# Nanobody design against a fungal translationally-controlled tumor protein

The target was the translationally-controlled tumor protein homolog from Dikarya.

Target sequence: MKLYKDILTGDDVFTDANPIQLVDDIAYEVDCAMITIGSVNVDTGANASAEEAEEGVDDQAVQVNNVVDSCKLQPTNFDKKSYLTYLKGYMKAVKKELESTNPGRVEGFEKGAAAFAKKIVNNFKNYEFYTTESMNPDGIVLLLNYREDGVTPFFTVWKDGLKEEKL

Starting nanobody, numbered sequentially along the chain: QVQLQESGGGLVQPGGSLRLSCAASGSIITILDMGWYRQAPGKQREQVATIFLFGFTNYADSVKGRFTISRDNAKNTVYLQMNSLKPEDTAVYYCNAEYSTDTEPNQDSWGQGTQVTVSS

Modelled complex:
Amino acid sequence: MKLYKDILTGDDVFTDANPIQLVDDIAYEVDCAMITIGSVNVDTGANASAEEAEEGVDDQAVQVNNVVDSCKLQPTNFDKKSYLTYLKGYMKAVKKELESTNPGRVEGFEKGAAAFAKKIVNNFKNYEFYTTESMNPDGIVLLLNYREDGVTPFFTVWKDGLKEEKL
Amino acid sequence: QVQLQESGGGLVQPGGSLRLSCAASGSIITILDMGWYRQAPGKQREQVATIFLFGFTNYADSVKGRFTISRDNAKNTVYLQMNSLKPEDTAVYYCNAEYSTDTEPNQDSWGQGTQVTVSS
């Protein structure tokens, strides 16, 4: 299992337990699932008695995004101007890391990030925004959208802002 | 719609310098990339220099080291400093801006062009 961490903060972002697709050589799209947590997840017996297994008290059960839950991602808000201001600083920080670790990637990153940021701005109303657990204002920001089925959530995450850790 | 107002063209001797300016105006817009293109008589319009959303730049090979693009985001203005000018730089120079509105993505606008003439 691979854990993807923010190169700037070290916070957890997502794992490859979820389907991952690389887009435009610049961003990962990570398919999420809505999961139920609460009393429904308790299985008390080696013997699955029908009357005890059906105790499910859904009044306290909640639906959560599995990536948000597992990595303790925190919702945040942006408008176009504040997002572009944030992103300028973030991309400068990522470029600085790339100049040290993979200088041959820098040109591809600069062109790809600028092009992808235009796609984000041109589709801005459809995104919800998340930070990692620490809520560091300079760290990576994840963009949440929904697939064409209207129910499958997915995160868009900057590839060059991540480092992999094998678990 | 974004409107572009260009200035700074003219006649200059080889080895001379010019500074082009392009101011973008319009309401309720987000300006993305800005740049300069040029077209000599009988030739296709070609990219000269682009400054991207994050301040990254791209130049045509024929102008690298001689031309510098810059951007004043507070004024929505792009500049082209042209040094060591050559007769082959003679063209009409056009400003371009890419922008987004709340209702129409992937928009761009062009200036009317400014003549640059380099002759001895």
């Amino acid at each position: 299992m691979k854990l993807y961490k923010d190169i700037l903060t070290g916070d957890d972002v997502f794992t490859d337990a979820n389907p991952i697709q690389l887009v435009d050589d610049i961003a990962y799209e990570v398919d999420c699932a809505m999961i139920t947590i609460g009393s429904v997840n308790v299985d008390t017996g080696a013997n699955a008695s029908a009357e005890e297994a059906e105790e499910g008290v859904d009044d306290q059960a909640v639906q959560v995004n599995n990536v948000v839950d597992s990595c303790k991602l925190q919702p945040t808000n942006f408008d176009k101007k504040s997002y572009l201001t944030y992103l300028k600083g973030y991309m400068k920080a990522v470029k600085k890391e790339l100049e040290s670790t993979n200088p041959g990637r820098v040109e591809g990153f600069e062109k790809g990030a600028a092009a992808f940021a235009k796609k984000i701005v041109n589709n801005f109303k459809n995104y919800e925004f998340y930070t990692t657990e620490s809520m560091n204002p300079d760290g990576i920001v994840l963009l949440l959208n929904y697939r064409e089925d209207g129910v499958t959530p997915f995160f868009t995450v900057w590839k060059d802002g991540l480092k992999e850790e094998k678990l | 719609q974004v409107q572009l107002q260009e200035s700074g063209g003219g006649l200059v001797q080889p080895g001379g310098s010019l500074r082009l300016s392009c101011a973008a105006s319009g309401s309720i817009i987000t300006i993305l990339d800005m740049g300069w293109y040029r077209q000599a008589p009988g030739k296709q319009r070609e990219q000269v220099a682009t400054i991207f959303l994050f301040g990254f730049t791209n130049y045509a090979d024929s102008v690298k080291g001689r031309f510098t693009i810059s951007r004043d985001n507070a004024k929505n203005t792009v500049y082209l400093q042209m040094n060591s000018l050559k007769p082959e730089d003679t063209a009409v120079y056009y400003c371009n801006a890419e922008y987004s509105t709340d209702t129409e993505p992937n928009q761009d606008s062009w200036g009317q062009g400014t003549q640059v003439t380099v002759s001895s």

Every structure and effect on binding described here is a model's prediction, presumably a reasonable guess, and none was measured.

## Polar side chains across the binding loops

Asp33→Ser, in the nanobody's CDR1, scored level with the starting design, the first incumbent. Asp33 had packed against the target's Lys118 and formed a salt bridge with it, whereas serine made no stable contact. The charge pair seemed dispensable, perhaps because the binder's Glu98 also paired with that lysine. Asp33 stayed.

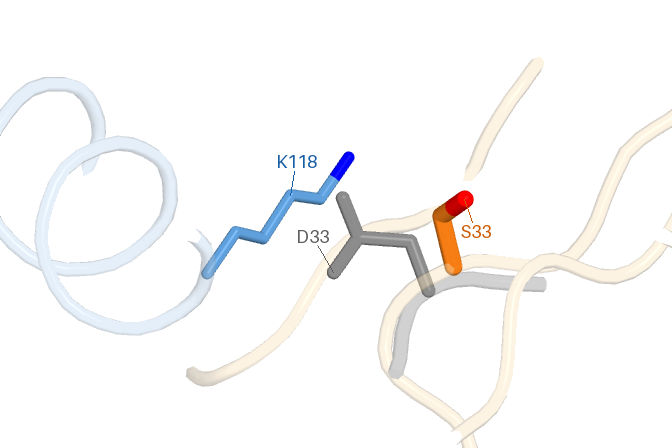
Asp33→Ser beside target Lys118, with the old side chain in gray, the new one in orange and target residues in blue. The close-ups each come from a single predicted structure, whose polar contacts are dashed; the text goes by what most predictions agree on, which may be fewer bonds.

Asn58→Asp, in CDR2, also scored about the same as the incumbent and was not kept. Neither side chain held a steady contact with the target, so the added charge apparently had little to act on.

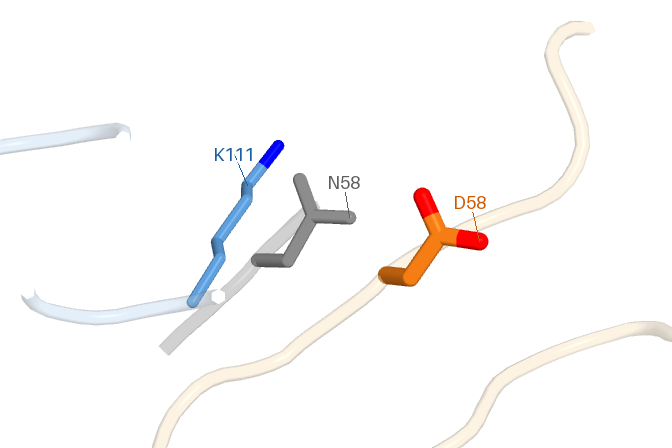
Asn58→Asp, shown with target Lys111.

Ser100→His, in CDR3, scored below the incumbent. Serine had hydrogen-bonded to the target's Asn122, while histidine bonded to its Lys80 and packed against Lys80 and Val121. Despite some gains elsewhere, binder residues Thr30 and Leu32 lost their packing on target Val121, and Pro105 lost its packing on target Asn122. The larger ring may have won its contacts by displacing its neighbors.

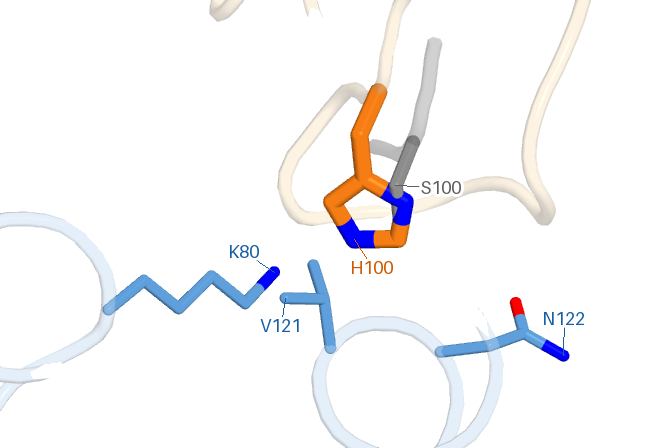
Ser100→His among target Lys80, Val121 and Asn122.

## CDR2 and the nonpolar patch between helices

Phe54→Asn scored far below the incumbent. The CDR2 phenylalanine had rested on the target's Leu87, Lys88, Ala114 and Ala117, and with asparagine the model could no longer place the nanobody reliably. Small alanines leave room for a ring to lie against a helix, and a short polar amide probably could not cover that greasy surface.

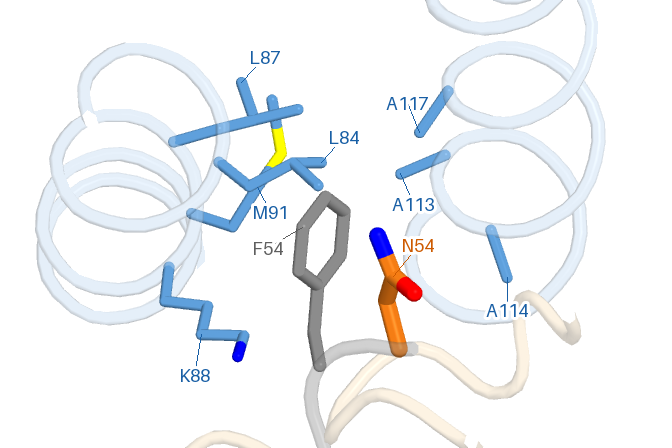
Phe54→Asn with target residues including Leu87, Lys88, Ala114 and Ala117.

Leu32→Met + Phe54→Tyr + Ser100→Asn came in far below the incumbent. The binding mode became uncertain, leaving no new contacts to interpret. Leu32, in CDR1, had packed on the target's Lys118 and Val121, and Ser100 had bonded to its Asn122. Tyrosine might have pushed a hydroxyl into the patch under Phe54, but no single mutation could be blamed.

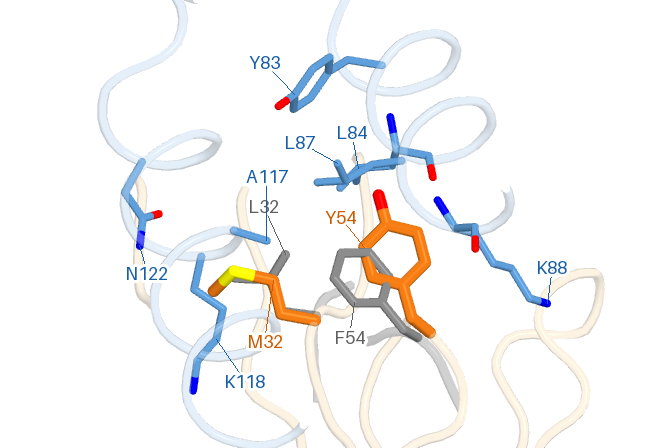
Phe54→Tyr and Leu32→Met laid onto the earlier pose, near target Leu87, Lys88, Ala117 and Lys118.

Phe54→Asp likewise scored far below the incumbent, with no dependable placement. Although the target's Lys88 offered a positive charge, the phenylalanine's other partners were nonpolar. Stripping water from a carboxylate is costly, and this result, like the one with asparagine, suggested that the site needed hydrophobic bulk.

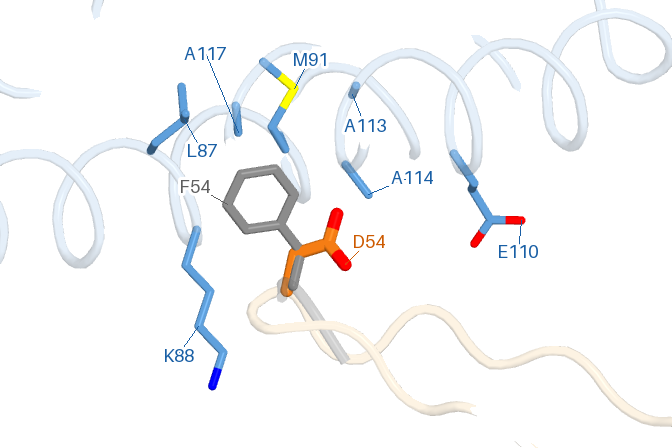
Phe54→Asp overlaid on the earlier pose, with target Leu87, Lys88, Ala114 and Ala117.

Leu53→Asp + Phe56→Ile + Asn106→Gly scored below the incumbent and left the docking unresolved. In CDR2, Leu53 had packed on the target's Leu84 and Ala117, and Phe56 on its Glu110. In CDR3, Asn106 had both packed against and hydrogen-bonded to target Asn122. A charge on nonpolar surface or the missing amide could each have hurt, but the effects were inseparable.

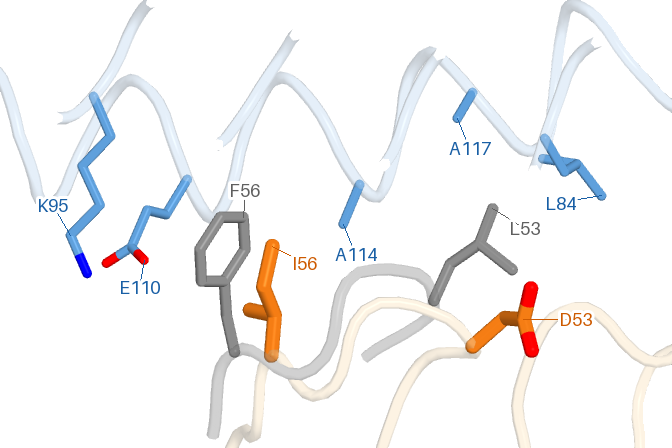
Phe56→Ile and Leu53→Asp near target Leu84, Glu110, Ala114 and Ala117.

## The lysine-rich face and its surroundings

Leu32→Arg + Asp33→Arg + Phe54→Trp scored far below the incumbent, and no trustworthy complex emerged. The arginines put positive charge where leucine and aspartate had met the target's Lys118, while tryptophan enlarged the ring on the nonpolar patch. Repulsion and crowding were both plausible, though neither was tested alone.

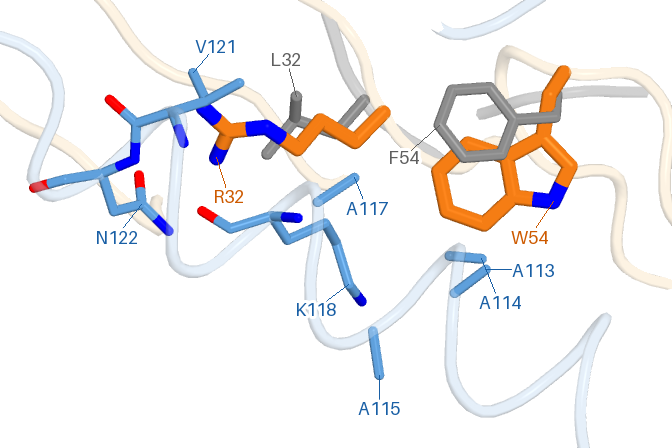
Phe54→Trp and Leu32→Arg superimposed on the earlier pose, near target Ala114, Ala117, Lys118 and Val121.

With Asn58→Asp + Thr101→Ser + Asp102→Leu, the design scored on a par with the incumbent. This time Asp58 formed a salt bridge with the target's Lys111. In CDR3, Ser101 made a backbone hydrogen bond to target Lys80, which threonine had only grazed, while Leu102 gave up aspartate's salt bridge to that lysine. Packing on target Val121 also receded. Gains and losses may have canceled, and none of the mutations was kept.

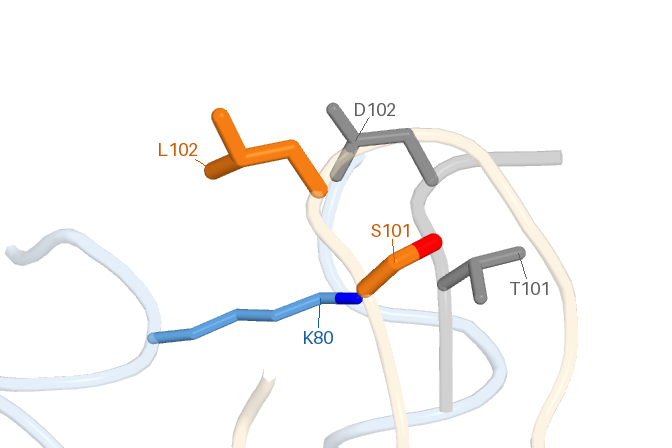
Thr101→Ser and Asp102→Leu beside target Lys80.

Leu32→Phe scored about even with the incumbent. The ring packed on the target's Lys118 and Val121 just as leucine had. Lysine's long hydrocarbon stem can serve as a nonpolar surface, and here it apparently accepted either shape. Leucine remained.

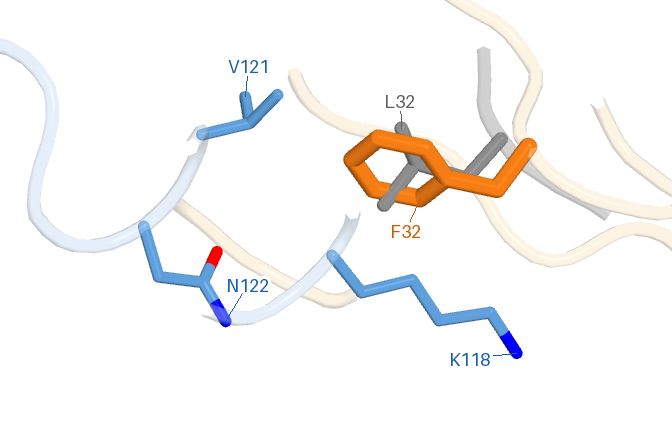
Leu32→Phe with target Lys118, Val121 and Asn122.

Asp33→His scored much the same as the incumbent and was set aside. Histidine still packed on the target's Lys118, with a hydrogen bond replacing the salt bridge. Nearby, binder Ile29 and Thr30 gained packing around target Lys80, Lys81 and Leu84, while packing on target Val121 was lost. As with serine, position 33 seemed not to require a negative charge.

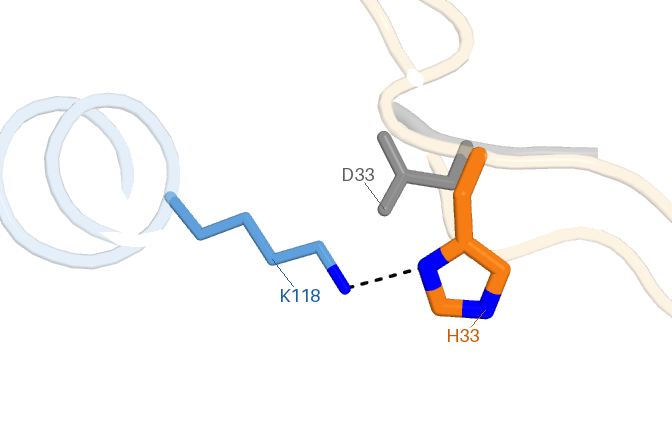
Asp33→His next to target Lys118.

Leu32→Pro + Thr101→Phe + Pro105→Ala scored far below the incumbent, with no credible bound arrangement. Proline could have distorted CDR1 where leucine had met the target's Lys118 and Val121. Phenylalanine added bulk where Thr101 had only brushed target Lys80, and alanine replaced a ring that had rested on target Asn122. The cause could not be assigned.

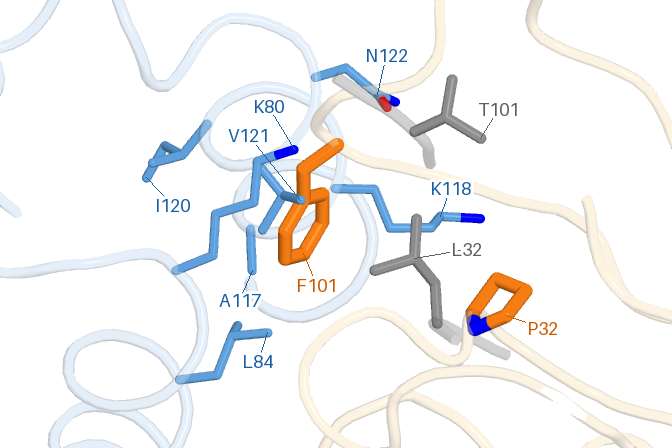
Thr101→Phe and Leu32→Pro laid onto the earlier pose, near target Lys80, Lys118 and Val121.

Leu32→Asp, on its own, scored far below the incumbent. An acid beside the target's Lys118 might look attractive, yet the model found no convincing pose. Leucine had also covered target Val121, so the position probably called for nonpolar packing more than a charge partner.

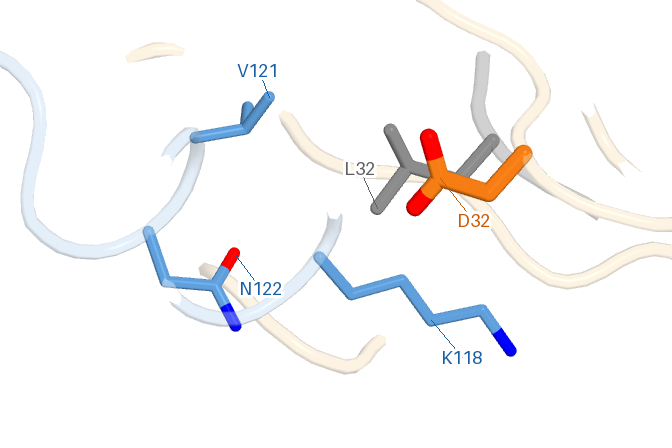
Leu32→Asp with target Lys118, Val121 and Asn122.

Phe52→Leu, in CDR2, scored no differently to speak of from the incumbent. Leucine packed on the target's Ala114, which phenylalanine had scarcely reached, but binder Thr30 lost target Val121 and Ser100 lost its bond to target Asn122. The trade brought no clear benefit, and Phe52 stayed.

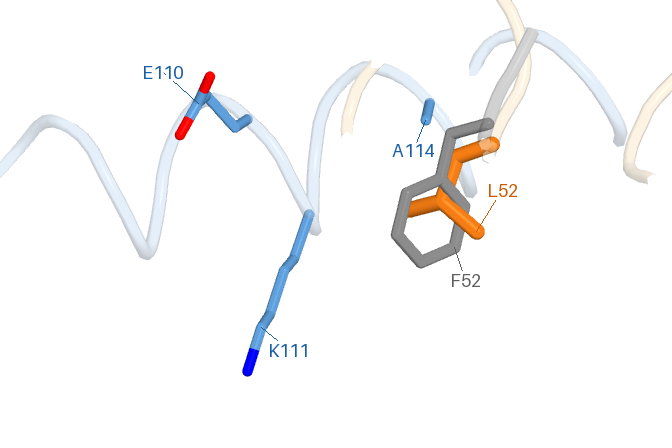
Phe52→Leu near target Glu110, Lys111 and Ala114.

Leu32→Tyr scored far below the incumbent, and the nanobody's placement became unreliable. Phenylalanine had been tolerated against the target's Lys118 and Val121, so the ring itself was an unlikely culprit. Tyrosine's hydroxyl may have lacked either room or a hydrogen-bond partner.

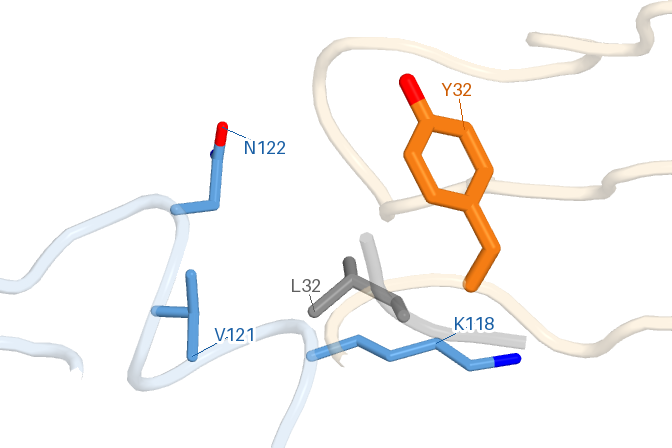
Leu32→Tyr with target Lys118, Val121 and Asn122.

## The loops flanking the central patch

Pro105→Gly, in CDR3, scored far above the incumbent and took its place. Proline had packed on the target's Asn122, which glycine hardly touched. Next door, however, binder Glu104 gained a backbone hydrogen bond to target Lys80, and Asn106 gained a bond to the backbone of target Lys118. Ser100 and Asn106 each lost a bond to target Asn122, and Thr30 left target Val121. Proline restricts the backbone and glycine frees it, so the loop may have settled into a better fit.

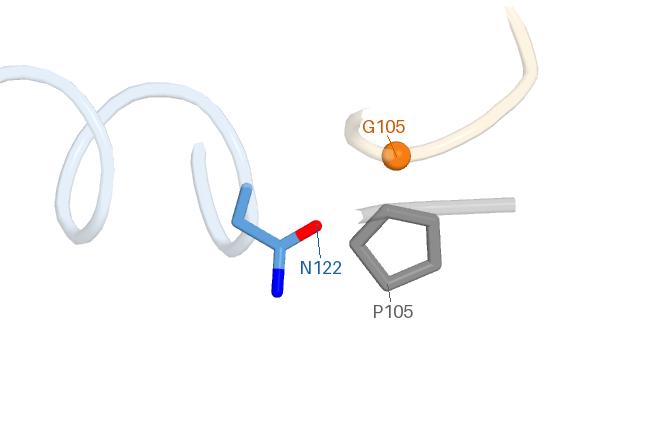
Pro105→Gly beside target Asn122.

Ile29→Leu + Thr30→Val + Phe56→Val, added to the Gly105 design, scored above that incumbent and was adopted. In CDR1, Leu29 packed on the target's Lys80, where isoleucine had made no lasting contact. Val30 packed on target Lys81 and Leu84, which threonine had only skimmed. In CDR2, Val56 kept the contacts with target Glu110 and Lys111 that Phe56 had in the incumbent, but lost Ala114. Exchanging threonine's hydroxyl for a methyl plausibly suited the nonpolar surface, though the credit belonged to the set.

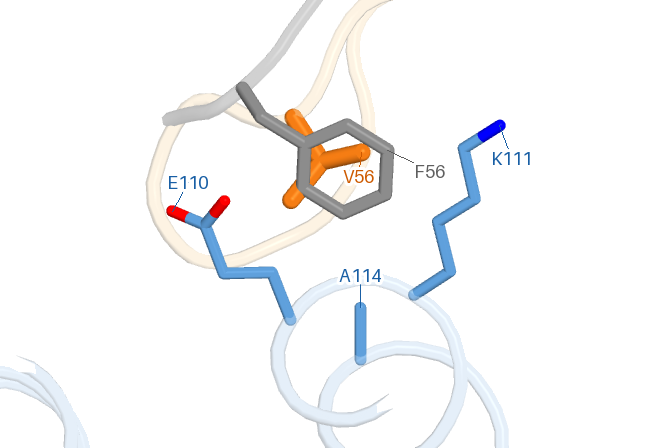
Phe56→Val near target Glu110, Lys111 and Ala114.

## The whole interface

The best design overall carried Ile29→Leu + Thr30→Val + Phe56→Val + Pro105→Gly. It scored far above the starting nanobody, with a confidently predicted interface.

Final sequence: QVQLQESGGGLVQPGGSLRLSCAASGSILVILDMGWYRQAPGKQREQVATIFLFGVTNYADSVKGRFTISRDNAKNTVYLQMNSLKPEDTAVYYCNAEYSTDTEGNQDSWGQGTQVTVSS

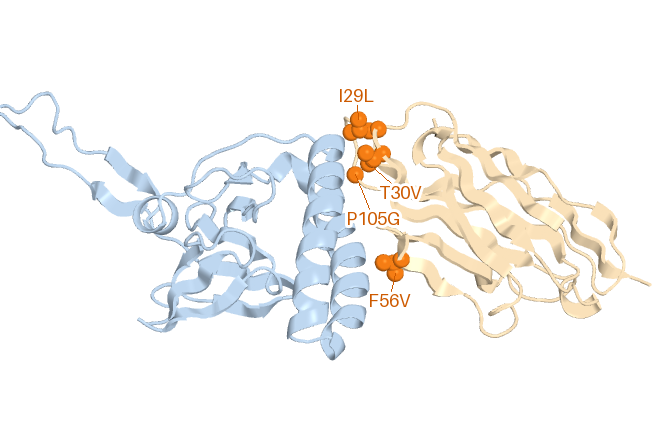
The final complex, with the target in pale blue, the binder in pale orange and side chains that differ from the start as orange spheres.

The predictions favored a nonpolar center against this target's helices. The binder's Phe54 covered target Leu87, Lys88, Met91, Ala114 and Ala117, with Leu53 alongside. Binder position 32 suited leucine or phenylalanine against target Lys118 and Val121. At the edges, the favored combination had aliphatic side chains at binder positions 29, 30 and 56.

In CDR3, the predictions favored glycine at 105. The final loop hydrogen-bonded to target Lys80 through Ser100, Thr101 and Glu104, and to target Lys118 and Asn122 through Asn106. Binder Asp33 and Glu98 paired with target Lys118, although position 33 also accepted serine or histidine.

The predictions argued against asparagine or aspartate at binder position 54, aspartate or tyrosine at 32, and histidine at 100. Despite the target's many lysines, they favored keeping the nonpolar anchors over replacing them with acids.